User: The target is a stress responsive A/B barrel domain containing protein from Nitzschia inconspicua.

Target sequence: MHVKHIVMFTIQDDAPEEKVEAMKQGLLSLPKLVDGFIGFELGVDLKLAAGQDHPAGKNRSIVWTAWFASVPDYERYNESKEHIALVNDLIKPIIVPGSRAAIQYECH

Starting nanobody, numbered sequentially along the chain: QVQLVESGGGSVQAGGSLRLSCAASGVISGIALMGWFRQAPGKQREFVAAILLLTGLTYYADSVKGRFTITRDNAKNTMYLQMDSLKPEDTAVYYCNALKRRGLSSVDDYWGQGTQVTVSS

This is the structural model for those sequences.
Amino acid sequence: MHVKHIVMFTIQDDAPEEKVEAMKQGLLSLPKLVDGFIGFELGVDLKLAAGQDHPAGKNRSIVWTAWFASVPDYERYNESKEHIALVNDLIKPIIVPGSRAAIQYECH
Amino acid sequence: QVQLVESGGGSVQAGGSLRLSCAASGVISGIALMGWFRQAPGKQREFVAAILLLTGLTYYADSVKGRFTITRDNAKNTMYLQMDSLKPEDTAVYYCNALKRRGLSSVDDYWGQGTQVTVSS
């Protein structure tokens, strides 16, 4: 049994490309900095028409997925200073406020 | 295709200082993180310090925080670890590491051959 964490957010239209790249590189570096990752994936929305025209709102622009062997391993990641610094320094400055959506669930 | 070459290791008495260097060459575009790991005899390799290259953000293991400083010279593609107030517990082989982004979601690890640091009482 694993725990999967999925988080999505929308990058601001005017975010500088180098800051978006720095955020992506920061996320991809977390498995080296924090123990307990089984796997991870970074995704960018394809901007397909159905997701851009949906009545409930547009798709988010980016997804980070990470999975761990247990809830305690996920919690250690979530509370780690490395993760907190990345969120505060690299993610929050370039995302649309309120666009974060996240779930943690039990998976195989 | 990244080559990492460490230098600056050696022997020093407790309380002393050493400066390690790691020169990166080859296809170095796309390196996201550079860092130092160490392995003492009979122990697992452990994280020491890292620097995120695009931002300059640094990370340190609790055991070295305040004593070690990681820096990078972008022009020379060289990373440094200034090690001050060395303790016998710092004795280890120190490895340079580079994490290179490959595509959107993949990363590759590169490692140097290691440099010995010995701290005597």

Reply: All structures and outcomes here are computed predictions, untested by experiment.

User: What does A50G do as the first step?

Reply: A50, in CDR2, only grazes target L33. The variant comes out behind the starting design in the prediction. G50 has no stable contact, and binder S105 loses its hydrogen bond to the backbone of target L42. Glycine may loosen the nanobody's fold locally.

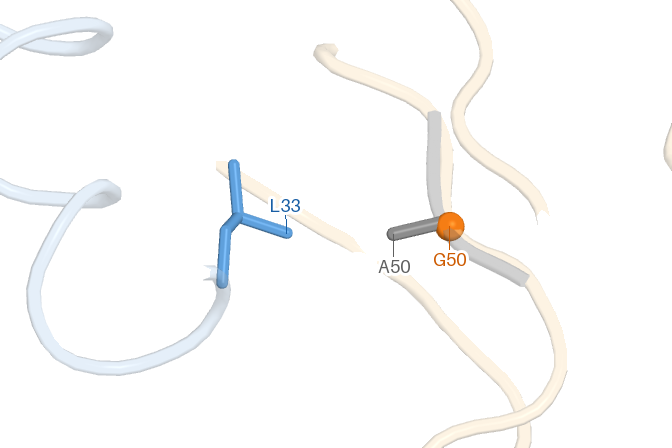
A50G beside target L33, with the old side chain gray, the new one orange and target residues blue. Throughout, dashed lines are the polar contacts of just the one model drawn; a bond that most other predictions lack is treated as absent in the text.

User: And T55V/L99N/S105V?

Reply: T55 in CDR2 rests on target L90. In CDR3, L99 meets target S29 and K32, and S105 makes that backbone hydrogen bond. Predicted affinity is lower. V55 and N99 make only faint contact, while V105 lies against target L42 without a hydroxyl to bond with it. Any of the three could be responsible.

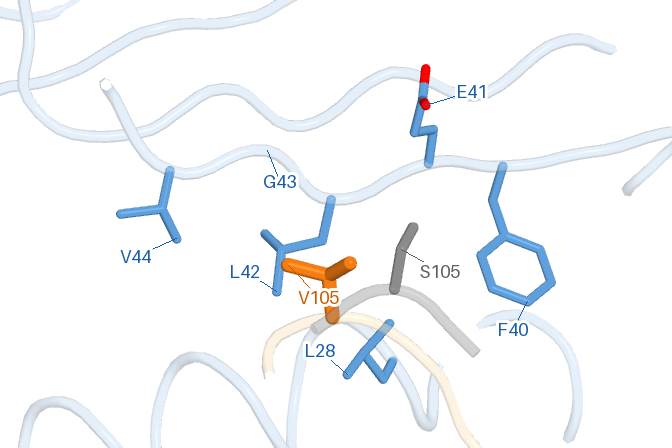
S105V near target L28 and the strand from F40 to V44.

User: What about T55A alone?

Reply: This again replaces the threonine against target L90. It is a predicted gain and becomes the working design. A55 keeps that contact, binder L57 adds target D89, and binder V107 eases off target L28. Removing a polar hydroxyl beside a leucine may help.

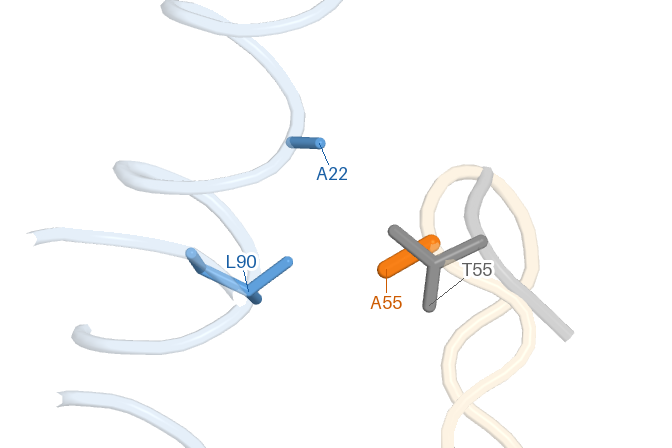
T55A with target A22 and L90.

User: How does L33F/L52A/Y59W fare?

Reply: Binder L33, in CDR1, touches target S29, K32 and L33. In CDR2, L52 covers target G26, and Y59 meets target L33 and E82. The variant scores far below the working design, with no reliable binding pose. Larger rings might crowd the target helix and alanine might leave a gap, but there are no contacts to check.

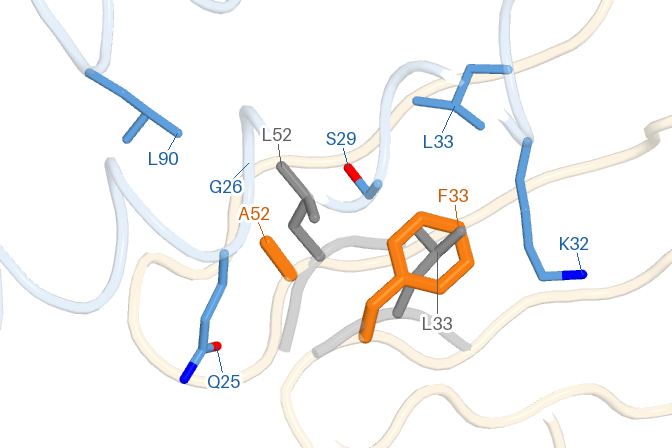
Binder L33F/L52A facing target G26, S29, K32 and L33.

User: What happens with L52S/L54I/V107I?

Reply: L52 sits over target G26, L54 lies along target E21, A22 and Q25, and V107 brushes target L28 and F40. The predicted loss is large, and again the complex cannot be placed confidently. This step and the previous one both shorten L52, which suggests its bulk matters, though neither isolates it.

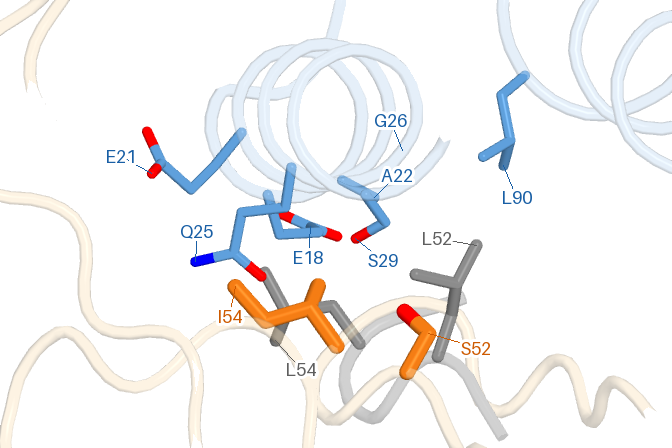
L52S/L54I along target E21, A22, Q25 and G26.

User: And I31V/A32G/L104Y?

Reply: In CDR1, I31 grazes target Q25 and A32 rests on it. In CDR3, L104 lies across target L42, G43 and V44. This is expected to be a weaker binder. V31 and G32 only skim target Q25, Y104 hardly reaches target L28 and L42, and binder S105 loses its hydrogen bond. Looser packing in both loops is a plausible cause.

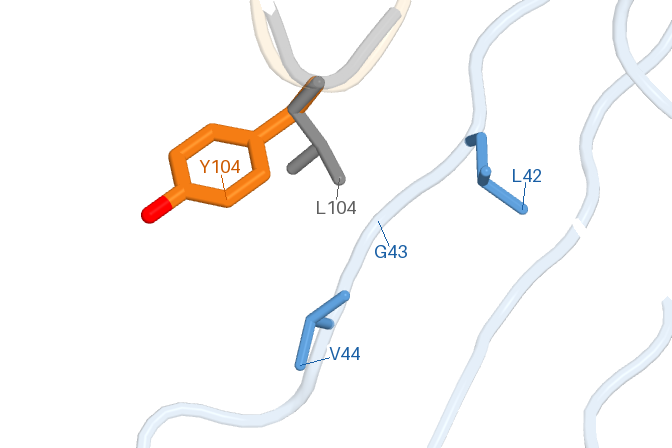
L104Y beside target L42, G43 and V44.

User: What does A32F/L57M/S105F do?

Reply: A32 touches target Q25, and L57 in CDR2 touches target D89 and L90. S105 meets target E41 and bonds to the L42 backbone. The combination comes out ahead in the prediction and is the new working design. F32 spans target Q25, L28 and S29, and M57 adds target A85, while F105 gives up the bond and only brushes target L42 and G43. Wider coverage of the helices probably outweighs that loss, though no single substitution can take the credit.

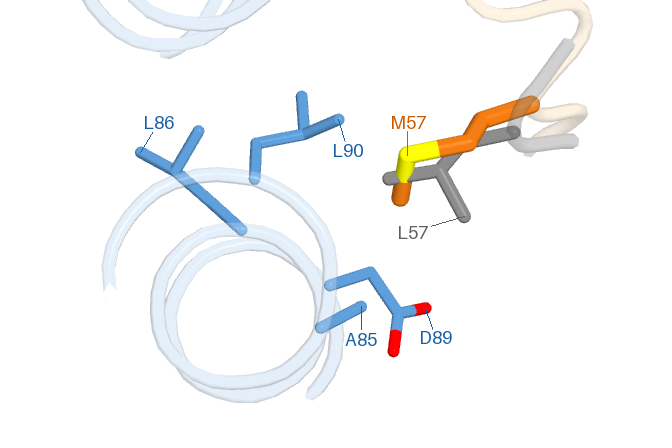
L57M with target A85, L86, D89 and L90.

User: How about F32G/L104F/V107L?

Reply: F32 covers target Q25, L28 and S29, L104 now just grazes target L42, and V107 meets target L28. Predicted affinity is far lower. G32 keeps only a trace of contact with target Q25, and F104 finds no lasting partner, although L107 reaches target L28 and F40. Losing the ring at 32 is a likely contributor.

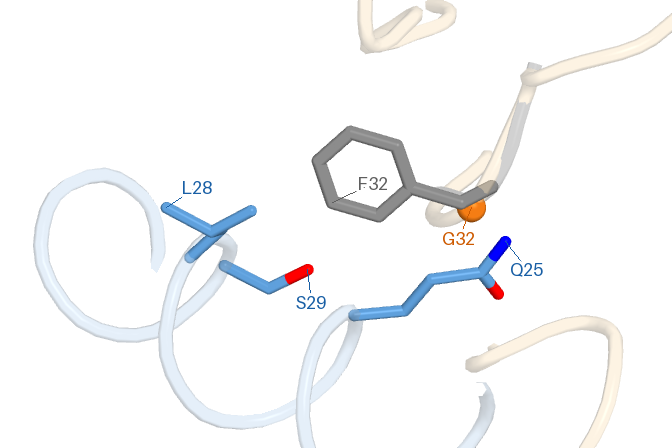
F32G opposite target Q25, L28 and S29.

User: What comes of I28L/F32I/M57K?

Reply: Binder I28 has no stable contact, F32 covers the same helical patch, and M57 lies on target A85, D89 and L90. The variant scores below the working design. Binder L28 stays off the target, and I32 holds only target Q25. K57 forms a salt bridge with target D89 but leaves L90. The charge pair apparently does not repay the lost nonpolar packing.

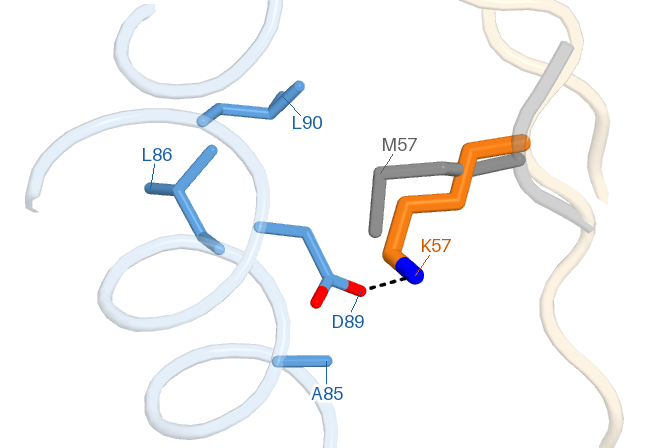
M57K among target A85, L86, D89 and L90.

User: And A55V/R101A/R102G?

Reply: A55 touches target L90. In CDR3, R101 forms a salt bridge with target E21 and leans on target L28, while R102 has no regular partner. Predicted affinity is higher, making this the working design. V55 now meets target A22, and neither A101 nor G102 engages the target. Binder F105, however, settles onto target K24, L28 and V44. Trimming the arginines may give that ring room, although the three substitutions are not separated.

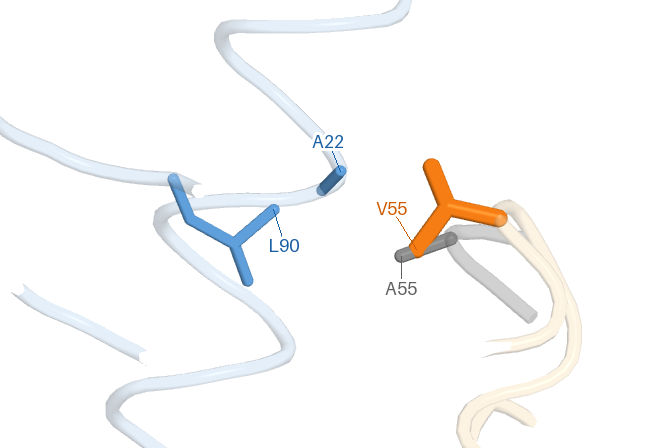
A55V with target A22 and L90.

User: What does L54E do?

Reply: L54 lies along target E18, E21 and A22. The result is a predicted loss. E54 keeps only target A22, which binder V55 no longer holds. The target's two glutamates probably repel the new negative charge, whereas leucine can lie against their carbon stems.

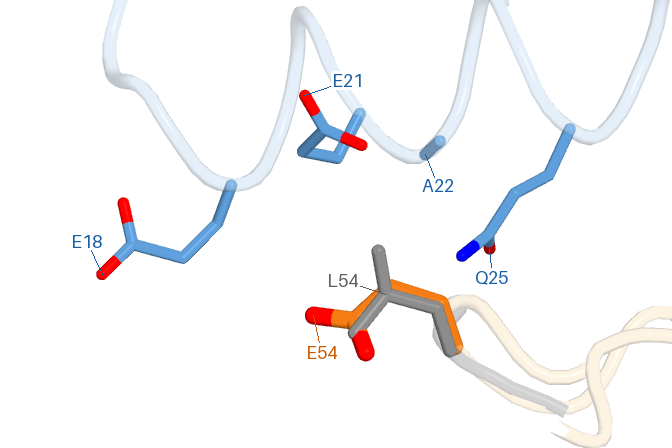
L54E near target E18, E21, A22 and Q25.

User: And Y59K?

Reply: Y59 rests against target L33 and E82. The variant comes out far behind in the prediction. K59 retains both contacts, adding a salt bridge to target E82 and a hydrogen bond to the target L33 backbone. Yet binder F47 loses target L33, and binder L52 loses target Q25 and G26. The ring may support the surrounding packing in a way that new polar bonds cannot replace.

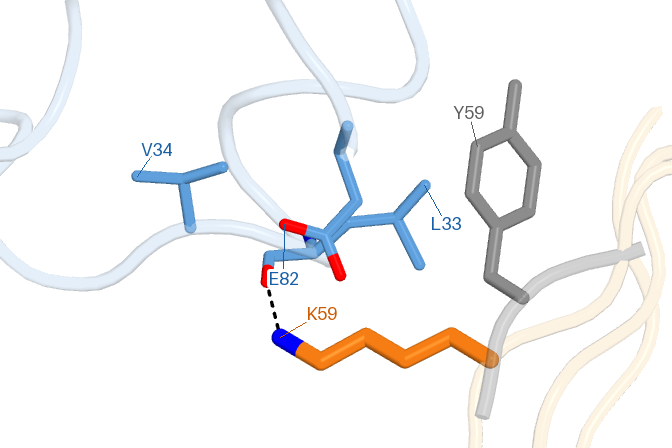
Y59K beside target L33, V34 and E82.

User: How does F32I/M57I/F105S compare?

Reply: F32 covers target Q25, L28 and S29, M57 covers target A85, D89 and L90, and F105 covers target K24, L28, L42 and V44. A weaker binder is expected. I32 loses target S29, I57 keeps only target L90, and S105 makes no lasting contact, so its earlier hydrogen bond does not return. Reduced packing probably explains the result.

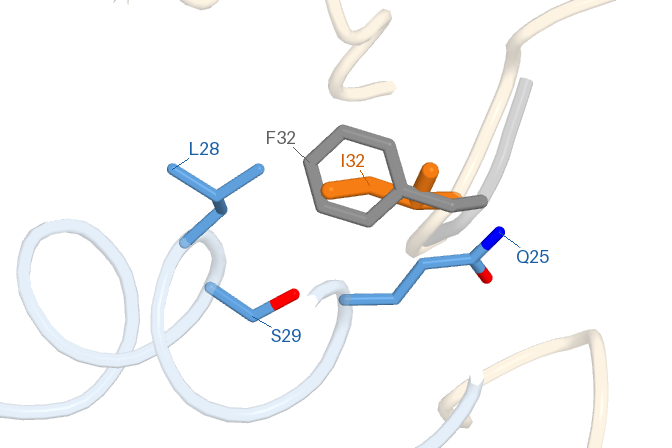
F32I opposite target Q25, L28 and S29.

User: What about V55Y?

Reply: V55 sits against target A22. The substitution brings a large predicted loss. Y55 reaches both target A22 and L90, but its binder neighbours let go: L52 of target G26, L54 of target E21, and M57 of target A85. The ring seems too bulky and may push CDR2 away from the helices.

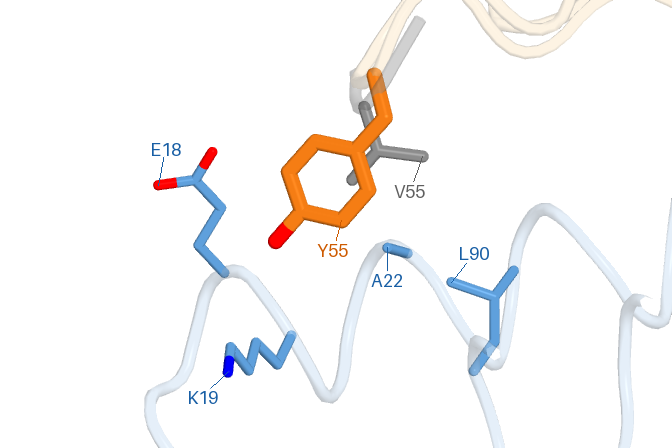
V55Y with target E18, K19, A22 and L90.

User: And L33V in the binder?

Reply: Binder L33 lies on target S29 and K32. The variant scores far below the working design. V33 scarcely reaches target S29, and binder L52, N97 and F105 lose target Q25, K32 and L28, respectively. Valine is also nonpolar, so leucine's length and shape are probably what seat this face of the nanobody.

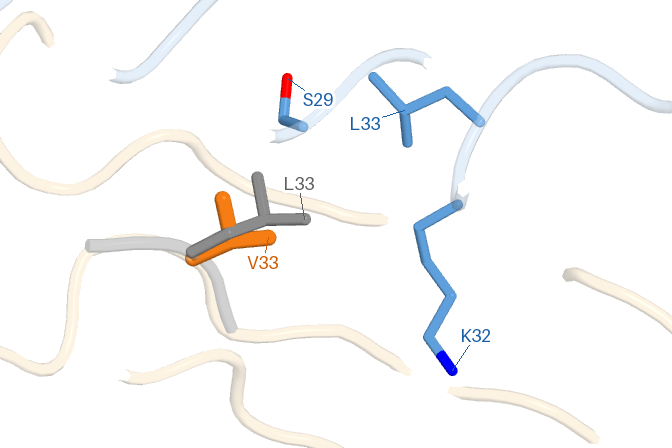
Binder L33V facing target S29, K32 and L33.

User: What does M57I do alone?

Reply: M57 touches target A85, D89 and L90. Predicted affinity is essentially unchanged, and the working design keeps methionine. I57 holds only target L90, while binder L54 gains target Q25 and binder L52 loses target G26. Methionine's extra reach thus looks dispensable, which points to F32I, F105S or both for the predicted loss with F32I/M57I/F105S.

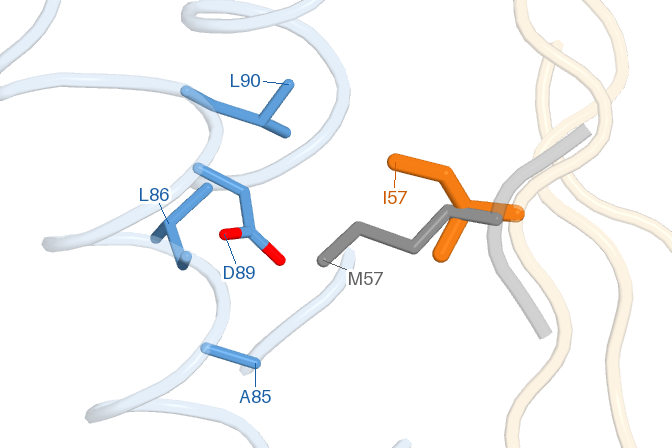
M57I with target A85, L86, D89 and L90.

User: Which design is best overall?

Reply: It is the working design carrying A32F/T55V/L57M/R101A/R102G/S105F. It is expected to be a far stronger binder than the starting nanobody, and its interface is modelled with confidence.

Final sequence: QVQLVESGGGSVQAGGSLRLSCAASGVISGIFLMGWFRQAPGKQREFVAAILLLVGMTYYADSVKGRFTITRDNAKNTMYLQMDSLKPEDTAVYYCNALKAGGLFSVDDYWGQGTQVTVSS

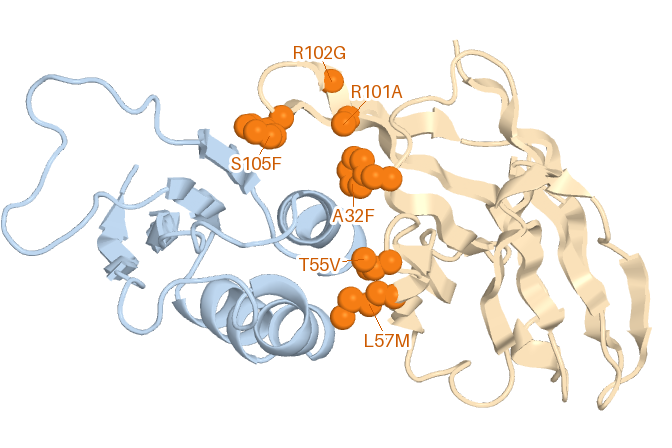
The final complex, with the target pale blue, the binder pale orange and side chains that differ from the start as orange spheres.

User: What does this target want from a binder?

Reply: The predictions favor close nonpolar packing along the target helix from E18 to L33. Single substitutions support leucine at binder 33 against target S29 and K32, leucine at 54 beside the target glutamates, and tyrosine at 59 against target L33 and E82. Combined substitutions suggest, less firmly, leucine at 52 over target G26 and phenylalanines at 32 and 105 around target L28, with small residues at 101 and 102. Position 55 suits alanine or valine, and 57 accepts methionine or isoleucine against target L90. Binder D62 and D109 form modelled salt bridges with target K81 and K32, but no step tests them.

The predictions disfavor glycine at binder 50, valine at 33, negative charge at 54, a large ring at 55, and lysines that gain a salt bridge at the expense of nearby packing.